Mutating an antibody Fv against a YdhG-like domain-containing protein

The target is a YdhG-like domain-containing protein: MKSPWYEYLNKLDKEKRDIVVTILAIAKKHTLEPEETMSYGVPTLKSNGNYIIAVAAHKNHVGVYPFGEAPIIAVKHMLGDVKTSKGTICFPYNALPTEEQLAAIVAFNLNR

The starting Fv is: VH: EVQLVESGGGLVQPGGSLRLSCAASGFTLSRYGMHWVRQAPGKGLEWVGWILTSYGLNDYADSVKGRFTISADTSKNTAYLQMNSLRAEDTAVYYCARLDKYTSYWGQGTLVTVSS VL: DIQMTQSPSSLSASVGDRVTITCRASQDIFYYLAWYQQKPGKAPKLLIYSADKLESGVPSRFSGSGSGTDFTLTISSLQPEDFATYYCQQKLITPKTFGQGTKVEIK

In silico complex, binder last:
């Protein structure tokens, strides 16, 4: 019984693994008919063939990848000083994403 | 200035219904998570549920799921808590709140008493 | 659901005392924890967010510590206006459960 995320998660130290697993679990709770997959080497959730959200641990931040600039623009008012770019939201380990932020990203992508 | 004002509390019999309102000013309610929190007399705080209106999201505590519905009217900048099939244990002061990462905003609360 | 257990349920202390209140989560919530103060007849007021960050305008005698499952609110020198009930809340995932509260009474 191996998640497609298993090998990625096993390469992380325990602290980063626990964080990534938790963020993905929160996002999955809000994802209609979730499918776990990998995209560009990053743990990813899909719904009905659509890419919803991907999450990766980096040295100094968690990357949240909402598959486009549009979902980032839609939730930017909730992000405060969190750094964003096209396709990426960079959450420092001392400012991890809230359920509200994750749920908003997921819902935007479910309702495109 | 952010303000939240609850209204609609009162006395209702078991099995009855009541709708609470939360009028917001100083921000666009539909763009933020709006929470309902209740407190039974002499008891602690209990999270009831939330709405994230612009994204079509709701969630509820198990104790009220299926009986309570949170909604919003964006034209009135107002959230609602529809309470159905009320029970004595639903007796509480009901607060609406915006619970941001770095701060919180609360209304004054409105009392709901469920009694025969 | 994540259960939050506060200790003690109540305490009495004198002005100037150091007061500590603990909160335990039934599972790892990292630092997704807030502390609130509530005075009789009033709405709760946020004191601490993200386990150890002081909300704007809150006196520096309040501090929070902990991560994971065990958290502490400390009042370094209790003042008469600190008579209140204190609640922790986990903010990781809905339902965003509260602890049962700790009533602080001034002797």
């Amino acid at each position: 019984m191996k998640s497609p995320w298993y090998e990625y998660l096993n390469k992380l130290d325990k602290e980063k693994r626990d964080i990534v697993v938790t963020i993905l679990a929160i996002a999955k709770k809000h994802t209609l008919e979730p499918e776990e997959t990998m995209s560009y080497g990053v743990p990813t959730l899909k719904s009905n063939g659509n890419y919803i959200i991907a999450v990766a641990a980096h040295k100094n931040h968690v990357g949240v990848y909402p598959f486009g600039e549009a979902p980032i623009i839609a939730v930017k008012h909730m992000l405060g000083d969190v750094k964003t770019s096209k396709g990426t939201i960079c959450f420092p380990y001392n400012a991890l994403p809230t359920e509200e932020q994750l749920a908003a990203i997921v819902a935007f992508n479910l309702n495109r | 200035e952010v303000q939240l004002v609850e209204s609609g509390g009162g006395l209702v019999q078991p099995g009855g219904s009541l709708r609470l309102s939360c009028a917001a000013s100083g921000f666009t309610l539909s763009r933020y998570g709006m929470h309902w929190v209740r407190q039974a007399p002499g008891k602690g705080l209990e999270w009831v549920g939330w709405i994230l209106t612009s994204y079509g999201l709701n969630d509820y505590a198990d104790s009220v799921k299926g009986r309570f519905t949170i909604s919003a009217d964006t034209s009135k900048n107002t959230a609602y808590l529809q309470m159905n099939s009320l029970r004595a244990e639903d007796t509480a002061v009901y607060y609406c709140a915006r619970l941001d990462k770095y701060t919180s905003y609360w209304g004054q609360g409105t009392l709901v008493t469920v009694s025969s | 659901d994540i259960q939050m257990t506060q200790s003690p349920s109540s305490l009495s202390a004198s002005v100037g005392d150091r007061v500590t209140i603990t909160c335990r989560a039934s599972q790892d919530i990292f630092y997704y924890l807030a502390w609130y103060q509530q005075k009789p007849g009033k709405a709760p007021k946020l004191l601490i967010y993200s386990a150890d960050k002081l909300e704007s305008g809150v006196p520096s005698r309040f501090s929070g510590s902990g991560s994971g499952t065990d958290f502490t609110l400390t009042i370094s020198s209790l003042q008469p206006e600190d008579f209140a009930t204190y609640y922790c809340q986990q903010k990781l995932i809905t339902p965003k459960t509260f602890g049962q509260g700790t009533k602080v009474e001034i002797k």

Every structure here is modeled, and every outcome is a prediction drawn from those models rather than a measurement.

Trial 1 is VH Arg31Asn + VL Tyr31Trp + VL Leu92His (each chain is numbered sequentially, and residues without VH or VL are the target's). In the starting Fv, VH Arg31 hydrogen-bonds to His77, VL Tyr31 bonds to the backbone of Tyr93, Ala95 and Leu96, and VL Leu92 rests against Thr22 and Ile26. The combination is predicted to be strongly deleterious. No reliable pose emerges, and no single mutation can be blamed.

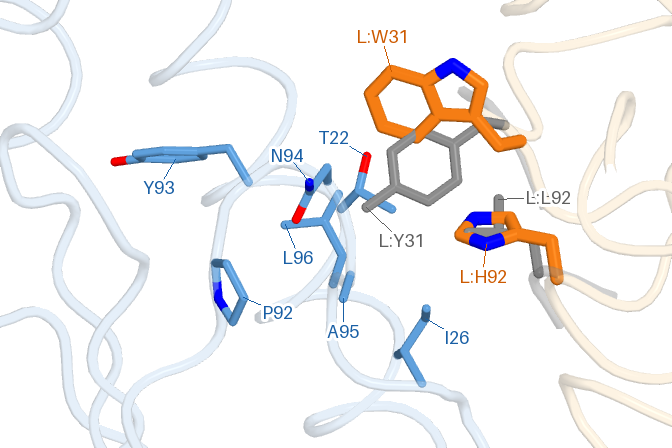
VL Tyr31Trp + VL Leu92His near Thr22, Ile26 and Tyr93 to Leu96, with old side chains gray, new ones orange and target residues blue. Dashes in these pictures mark polar contacts in a single prediction; the text counts only contacts that most of the models share.

Trial 2, VH Leu52Tyr + VH Lys101Leu + VL Ile93Tyr, replaces residues that touch, respectively, Ala104; the loop at Ala95, Leu96 and Thr98; and Ile26, Lys29 and Glu99. The prediction is strongly deleterious. The Fv cannot be placed with confidence, so contacts offer no explanation.

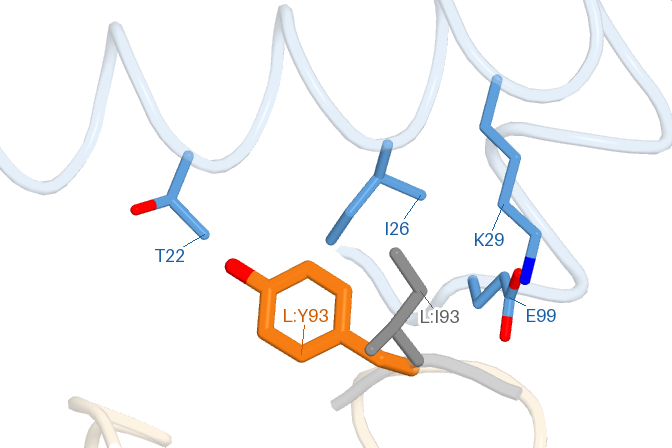
VL Ile93Tyr, overlaid on the parent pose, near Ile26, Lys29 and Glu99.

Trial 3, VL Leu92Tyr, changes only the leucine lying against Thr22 and Ile26. It is predicted to be strongly deleterious. Tyrosine keeps both partners, but VL Tyr31 loses its contacts with Asn94 and Ala95. The larger ring may fit this helix only by displacing neighboring parts of the interface.

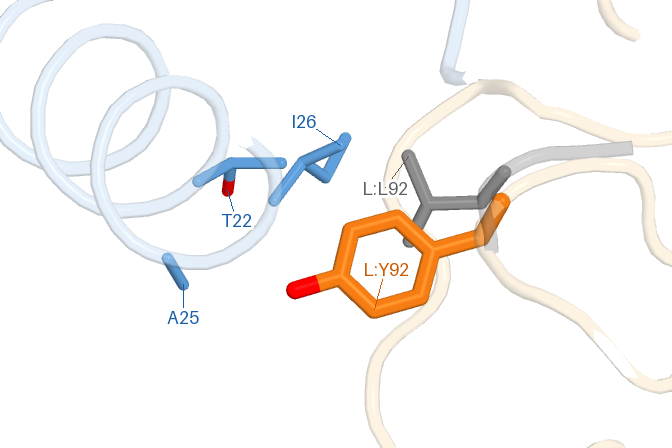
VL Leu92Tyr beside Thr22, Ala25 and Ile26.

Trial 4 is VH Trp50Lys + VH Tyr55His + VL Tyr31Ser. VH Trp50 leans on Glu100, VH Tyr55 bonds to the Ala74 backbone and covers Ala104 and Ala107, and VL Tyr31 holds the Tyr93 loop. A strongly deleterious effect is predicted. None of the replacements makes steady contact, the pose shifts, and hydrogen bonds to His77 and Glu100 disappear. Losing three large aromatics together probably removes too much packing surface.

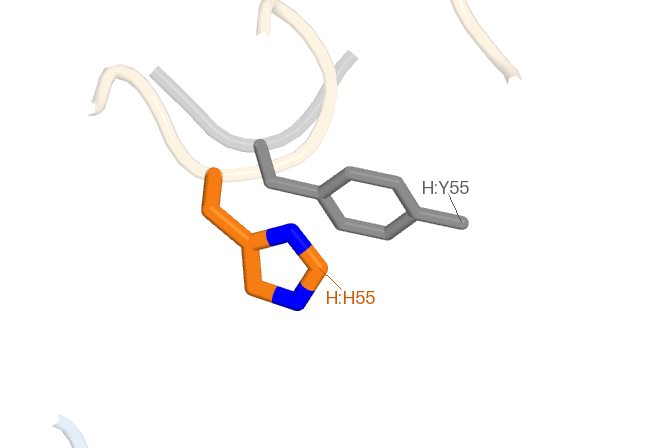
VH Tyr55His, with the old binder overlaid on the new pose and no target residue near enough to draw.

Trial 5 is VL Phe30Tyr + VL Tyr32Phe. VL Phe30 touches Asp18, Ile19 and Thr22, while VL Tyr32 lies on Leu96 and Pro97 and bonds to the Pro97 backbone. The pair is predicted to be deleterious. VL Tyr30 gains hydrogen bonds to Thr22 and the Asp18 backbone, and VL Phe32 trades its bond for contact with Thr98. Elsewhere, VH Lys101 and VL Tyr31 lose backbone bonds to Leu96 and Tyr93, respectively, which may outweigh the gains.

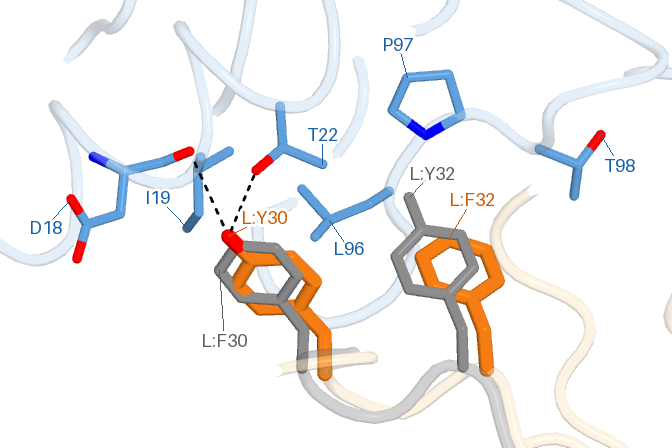
VL Phe30Tyr + VL Tyr32Phe with Asp18, Thr22, Leu96 and Pro97.

Trial 6, VH Leu57Phe, enlarges a side chain resting on Ala103 and Ala107. Its predicted effect is neutral, and the parent sequence stays. The ring keeps Ala107 and exchanges Ala103 for His30, Val106 and Leu110, suggesting a roomy site that does not reward extra bulk.

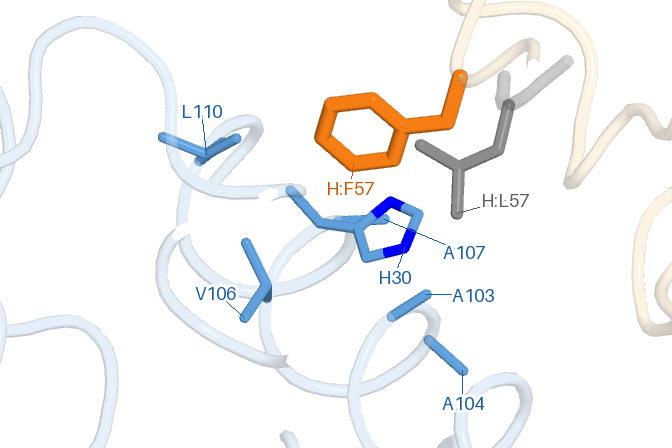
VH Leu57Phe among His30, Val106, Ala107 and Leu110.

Trial 7 is VH Tyr32Phe + VH Lys101Ile + VL Thr94Leu. VH Tyr32 touches His77, VH Lys101 bonds to the Ala95 and Leu96 backbone, and VL Thr94 bonds to Lys29 and Glu99. Together they are predicted to be deleterious. VH Phe32 keeps His77, but VH Ile101 meets only Thr98, VL Leu94 retains only packing and a backbone bond with Glu99, and the salt bridge from VH Asp59 to Lys29 breaks. The likely cost is placing hydrocarbon where the target offers polar partners.

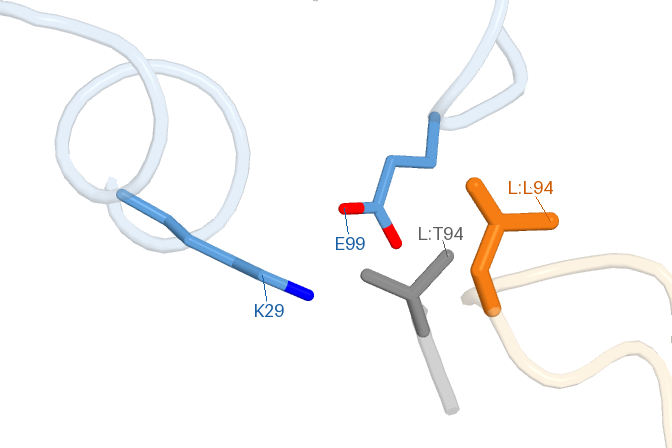
VL Thr94Leu beside Lys29 and Glu99.

Trial 8, VH Leu57Gly + VL Leu92Ala, trims the VH leucine on Ala103 and Ala107 and the VL leucine on Thr22 and Ile26. The predicted result is strongly deleterious, with no dependable pose. Lost hydrophobic packing is a plausible cause, though the two mutations cannot be separated.

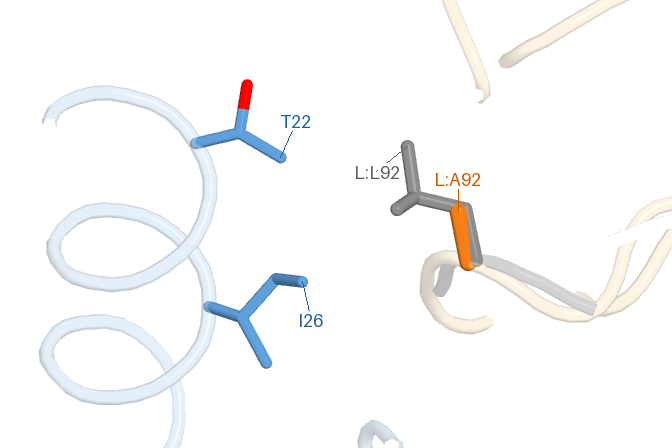
VL Leu92Ala next to Thr22 and Ile26.

Trial 9, VH Arg31Glu + VH Tyr55Phe + VL Tyr31Ser, alters residues bonded to His77, the Ala74 backbone and the Tyr93 loop, respectively. The set is predicted to be neutral and is not kept. VH Glu31 retains packing and a backbone bond with His77, VH Phe55 loses its bond but adds Val75 and Phe108, and VL Ser31 has no lasting contact. Better nonpolar packing may offset the lost loop contacts.

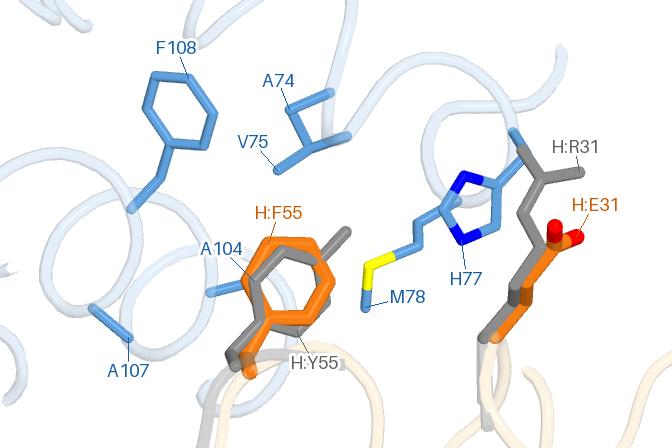
VH Tyr55Phe + VH Arg31Glu with Val75, His77, Ala104 and Phe108.

Trial 10 is VH His35Gly + VL Tyr31Gln + VL Tyr32Arg. The histidine bonds to Glu100, and the tyrosines line the loop from Tyr93 to Pro97. This is predicted to be strongly deleterious. Without a trustworthy pose, the loss of aromatic cover on that loop is only a possible reason.

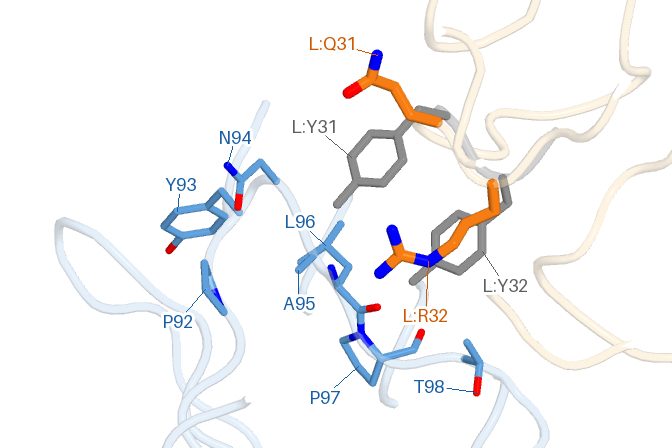
VL Tyr32Arg + VL Tyr31Gln, overlaid on the parent pose, along Pro92 to Thr98.

Trial 11 is VH Lys101Arg + VL Tyr32Phe + VL Thr94Ser. The first two old residues bond to the backbone between Ala95 and Pro97, and the third to Lys29 and Glu99. The combination is predicted to be beneficial and becomes the parent sequence. VH Arg101 touches Ala95 and bonds to the Leu96 backbone, VL Phe32 covers Leu96 to Thr98, and VL Ser94 preserves threonine's hydrogen bonds. Keeping polar groups at VH 101 and VL 94, unlike in trial 7, probably matters. No mutation earns sole credit, and VL Tyr32Phe also appears in the deleterious trial 5.

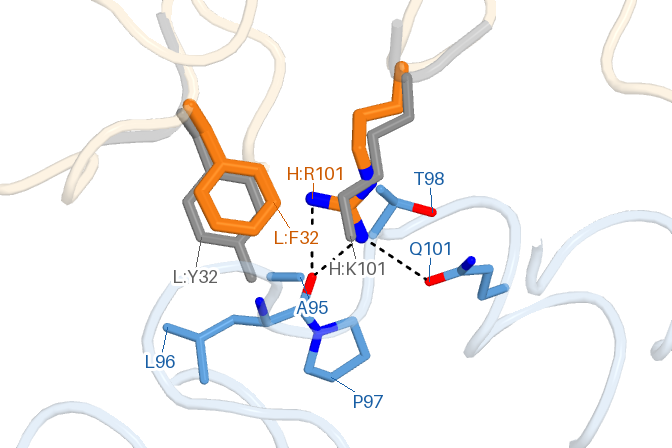
VH Lys101Arg + VL Tyr32Phe against Ala95 to Thr98.

Trial 12, VL Lys96Tyr, removes a lysine that forms salt bridges with Glu99 and Glu100. The prediction is beneficial, and the mutation is carried forward. Tyrosine hydrogen-bonds to Glu99. Burying a charge means stripping away its water, a cost that salt bridges do not always repay, so an uncharged donor may suit this spot better.

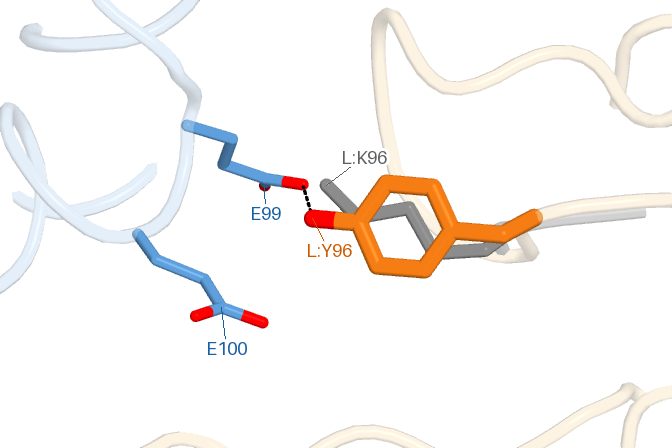
VL Lys96Tyr facing Glu99 and Glu100.

Trial 13 is VH Met34Ile + VH Tyr55Phe. The methionine has no steady target contact, while the tyrosine bonds to the Ala74 backbone and touches Ala104 and Ala107. Predicted to be beneficial, the pair joins the parent sequence. VH Phe55 nestles among Ala74, Val75, Ala104 and Phe108, and VH Leu52 reaches Met78. This nonpolar patch plausibly prefers a ring without a hydroxyl, although VH Ile34, still without contact, could help indirectly.

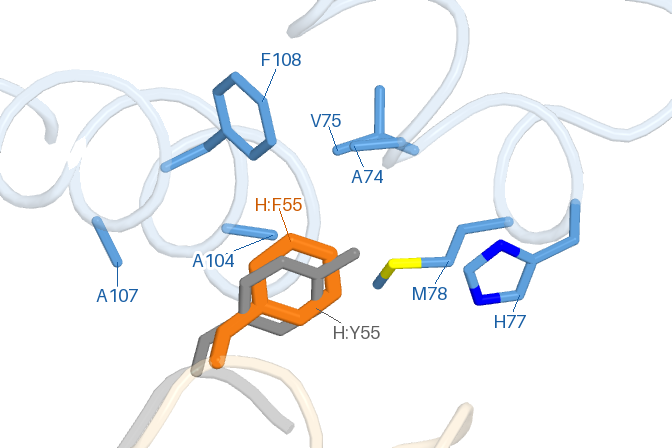
VH Tyr55Phe among Ala74, Val75, Met78, Ala104 and Phe108.

Trial 14, VH Trp50Lys, replaces the ring against Glu100. It is predicted to be neutral and is left out. Lysine only grazes Glu100, which loses its bond to VH His35 and gains one to the VH Gly33 backbone. These changes may cancel, and a nearby opposite charge evidently does not guarantee a salt bridge.

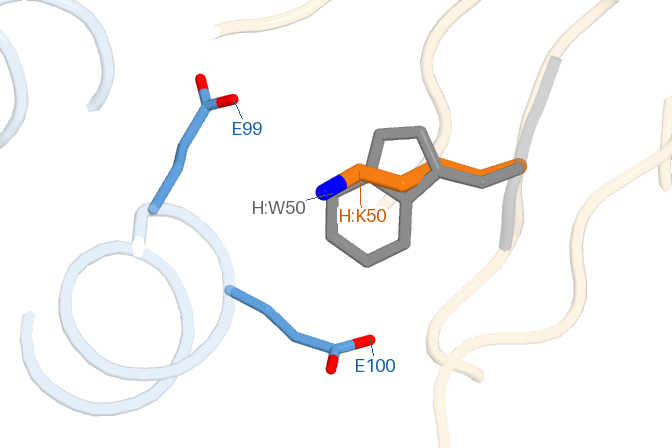
VH Trp50Lys near Glu99 and Glu100.

Trial 15, VH Leu57Asp + VL Phe32Asn, changes the leucine on Ala103 and Ala107 and the phenylalanine on Leu96 and Pro97. A deleterious effect is predicted. VH Asp57 bonds to His30, VL Asn32 makes no stable contact, and VH Phe55 slips off Ala74 and Val75. Small polar side chains probably cannot replace the lost nonpolar packing.

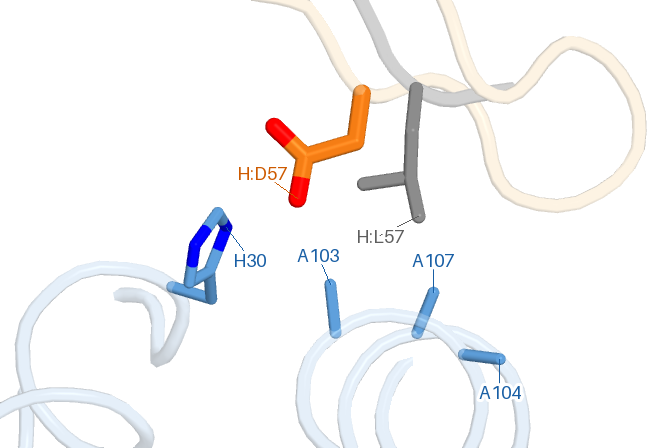
VH Leu57Asp with His30, Ala103 and Ala107.

Trial 16, VH Leu57Ser + VL Phe30Leu, shrinks that same leucine and the ring on Asp18, Ile19 and Thr22. The predicted outcome is neutral, leaving the parent sequence unchanged. VH Ser57 just brushes its alanines and VL Leu30 keeps only Thr22. Gains elsewhere, including a bond from VH Arg101 to the Ala95 backbone, may compensate.

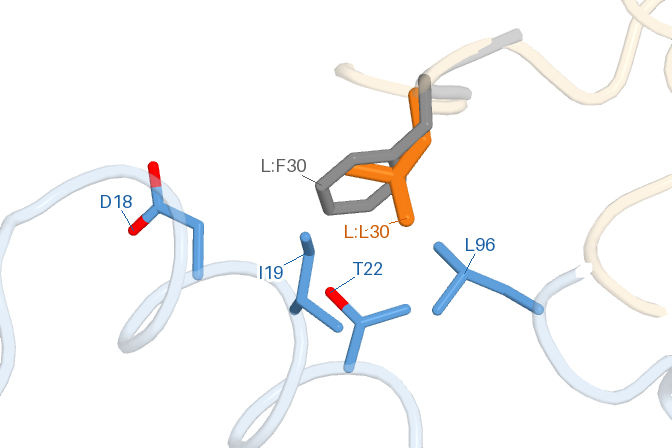
VL Phe30Leu near Asp18, Ile19 and Thr22.

Trial 17, VH Asn58Thr, concerns a residue with no steady target contact. It is predicted to be neutral and is not adopted. Threonine also stays out of the interface, which likely explains the result.

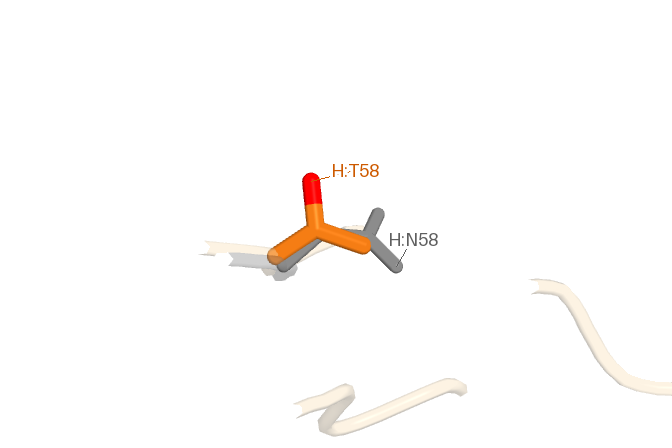
VH Asn58Thr, with no target residue close enough to show.

Trial 18, VL Leu92Pro, replaces the leucine on Thr22 and Ile26. The mutation is predicted to be strongly deleterious. Proline loses Thr22 and only skims Ile26 and Glu99. It probably lacks leucine's reach and may also distort the binder's loop.

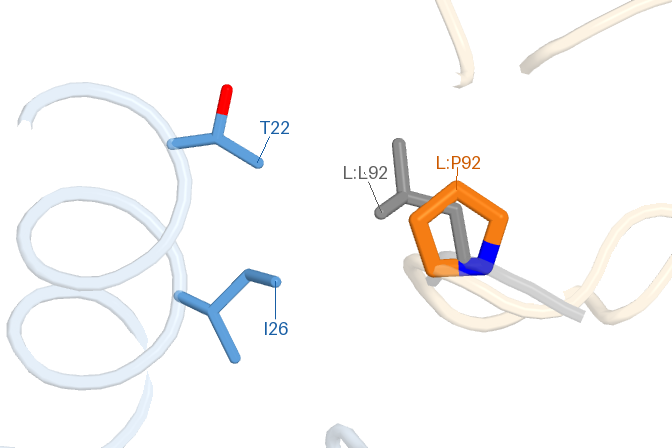
VL Leu92Pro beside Thr22 and Ile26.

The best design comes from trial 13 and carries VH Met34Ile + VH Tyr55Phe + VH Lys101Arg + VL Tyr32Phe + VL Thr94Ser + VL Lys96Tyr. It has a confidently modeled interface and is predicted to be far better than the start: VH: EVQLVESGGGLVQPGGSLRLSCAASGFTLSRYGIHWVRQAPGKGLEWVGWILTSFGLNDYADSVKGRFTISADTSKNTAYLQMNSLRAEDTAVYYCARLDRYTSYWGQGTLVTVSS VL: DIQMTQSPSSLSASVGDRVTITCRASQDIFYFLAWYQQKPGKAPKLLIYSADKLESGVPSRFSGSGSGTDFTLTISSLQPEDFATYYCQQKLISPYTFGQGTKVEIK

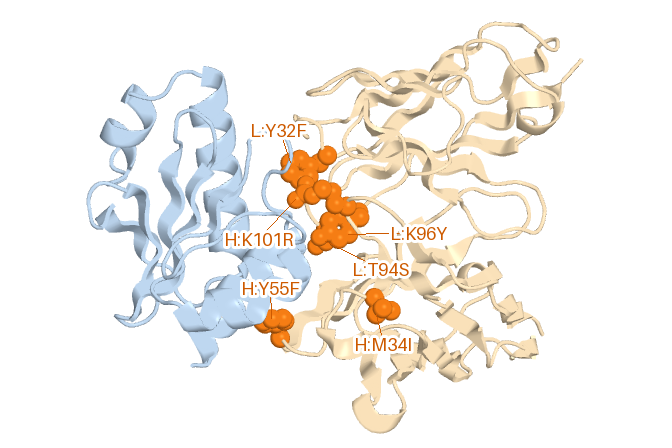
The final complex, with the target pale blue, the binder pale orange and the mutated side chains as orange spheres.

Against this target, the predictions favor well-fitted nonpolar side chains: leucine at VL 92 on Thr22 and Ile26, phenylalanine at VH 55 by Val75 and Phe108, and an aromatic at VL 32 over Leu96 and Pro97. They also favor hydrogen-bond donors at polar sites: arginine at VH 101 for the Leu96 backbone, a small hydroxyl residue at VL 94 for Lys29 and Glu99, and tyrosine over lysine at VL 96 for Glu99. Of these preferences, only those at VL 92 and VL 96 rest on single mutations. VH 50, VH 57 and VH 58 appear more tolerant. The predictions argue against replacing VL Leu92, removing several aromatics together, or making VH 101 and VL 94 both hydrophobic.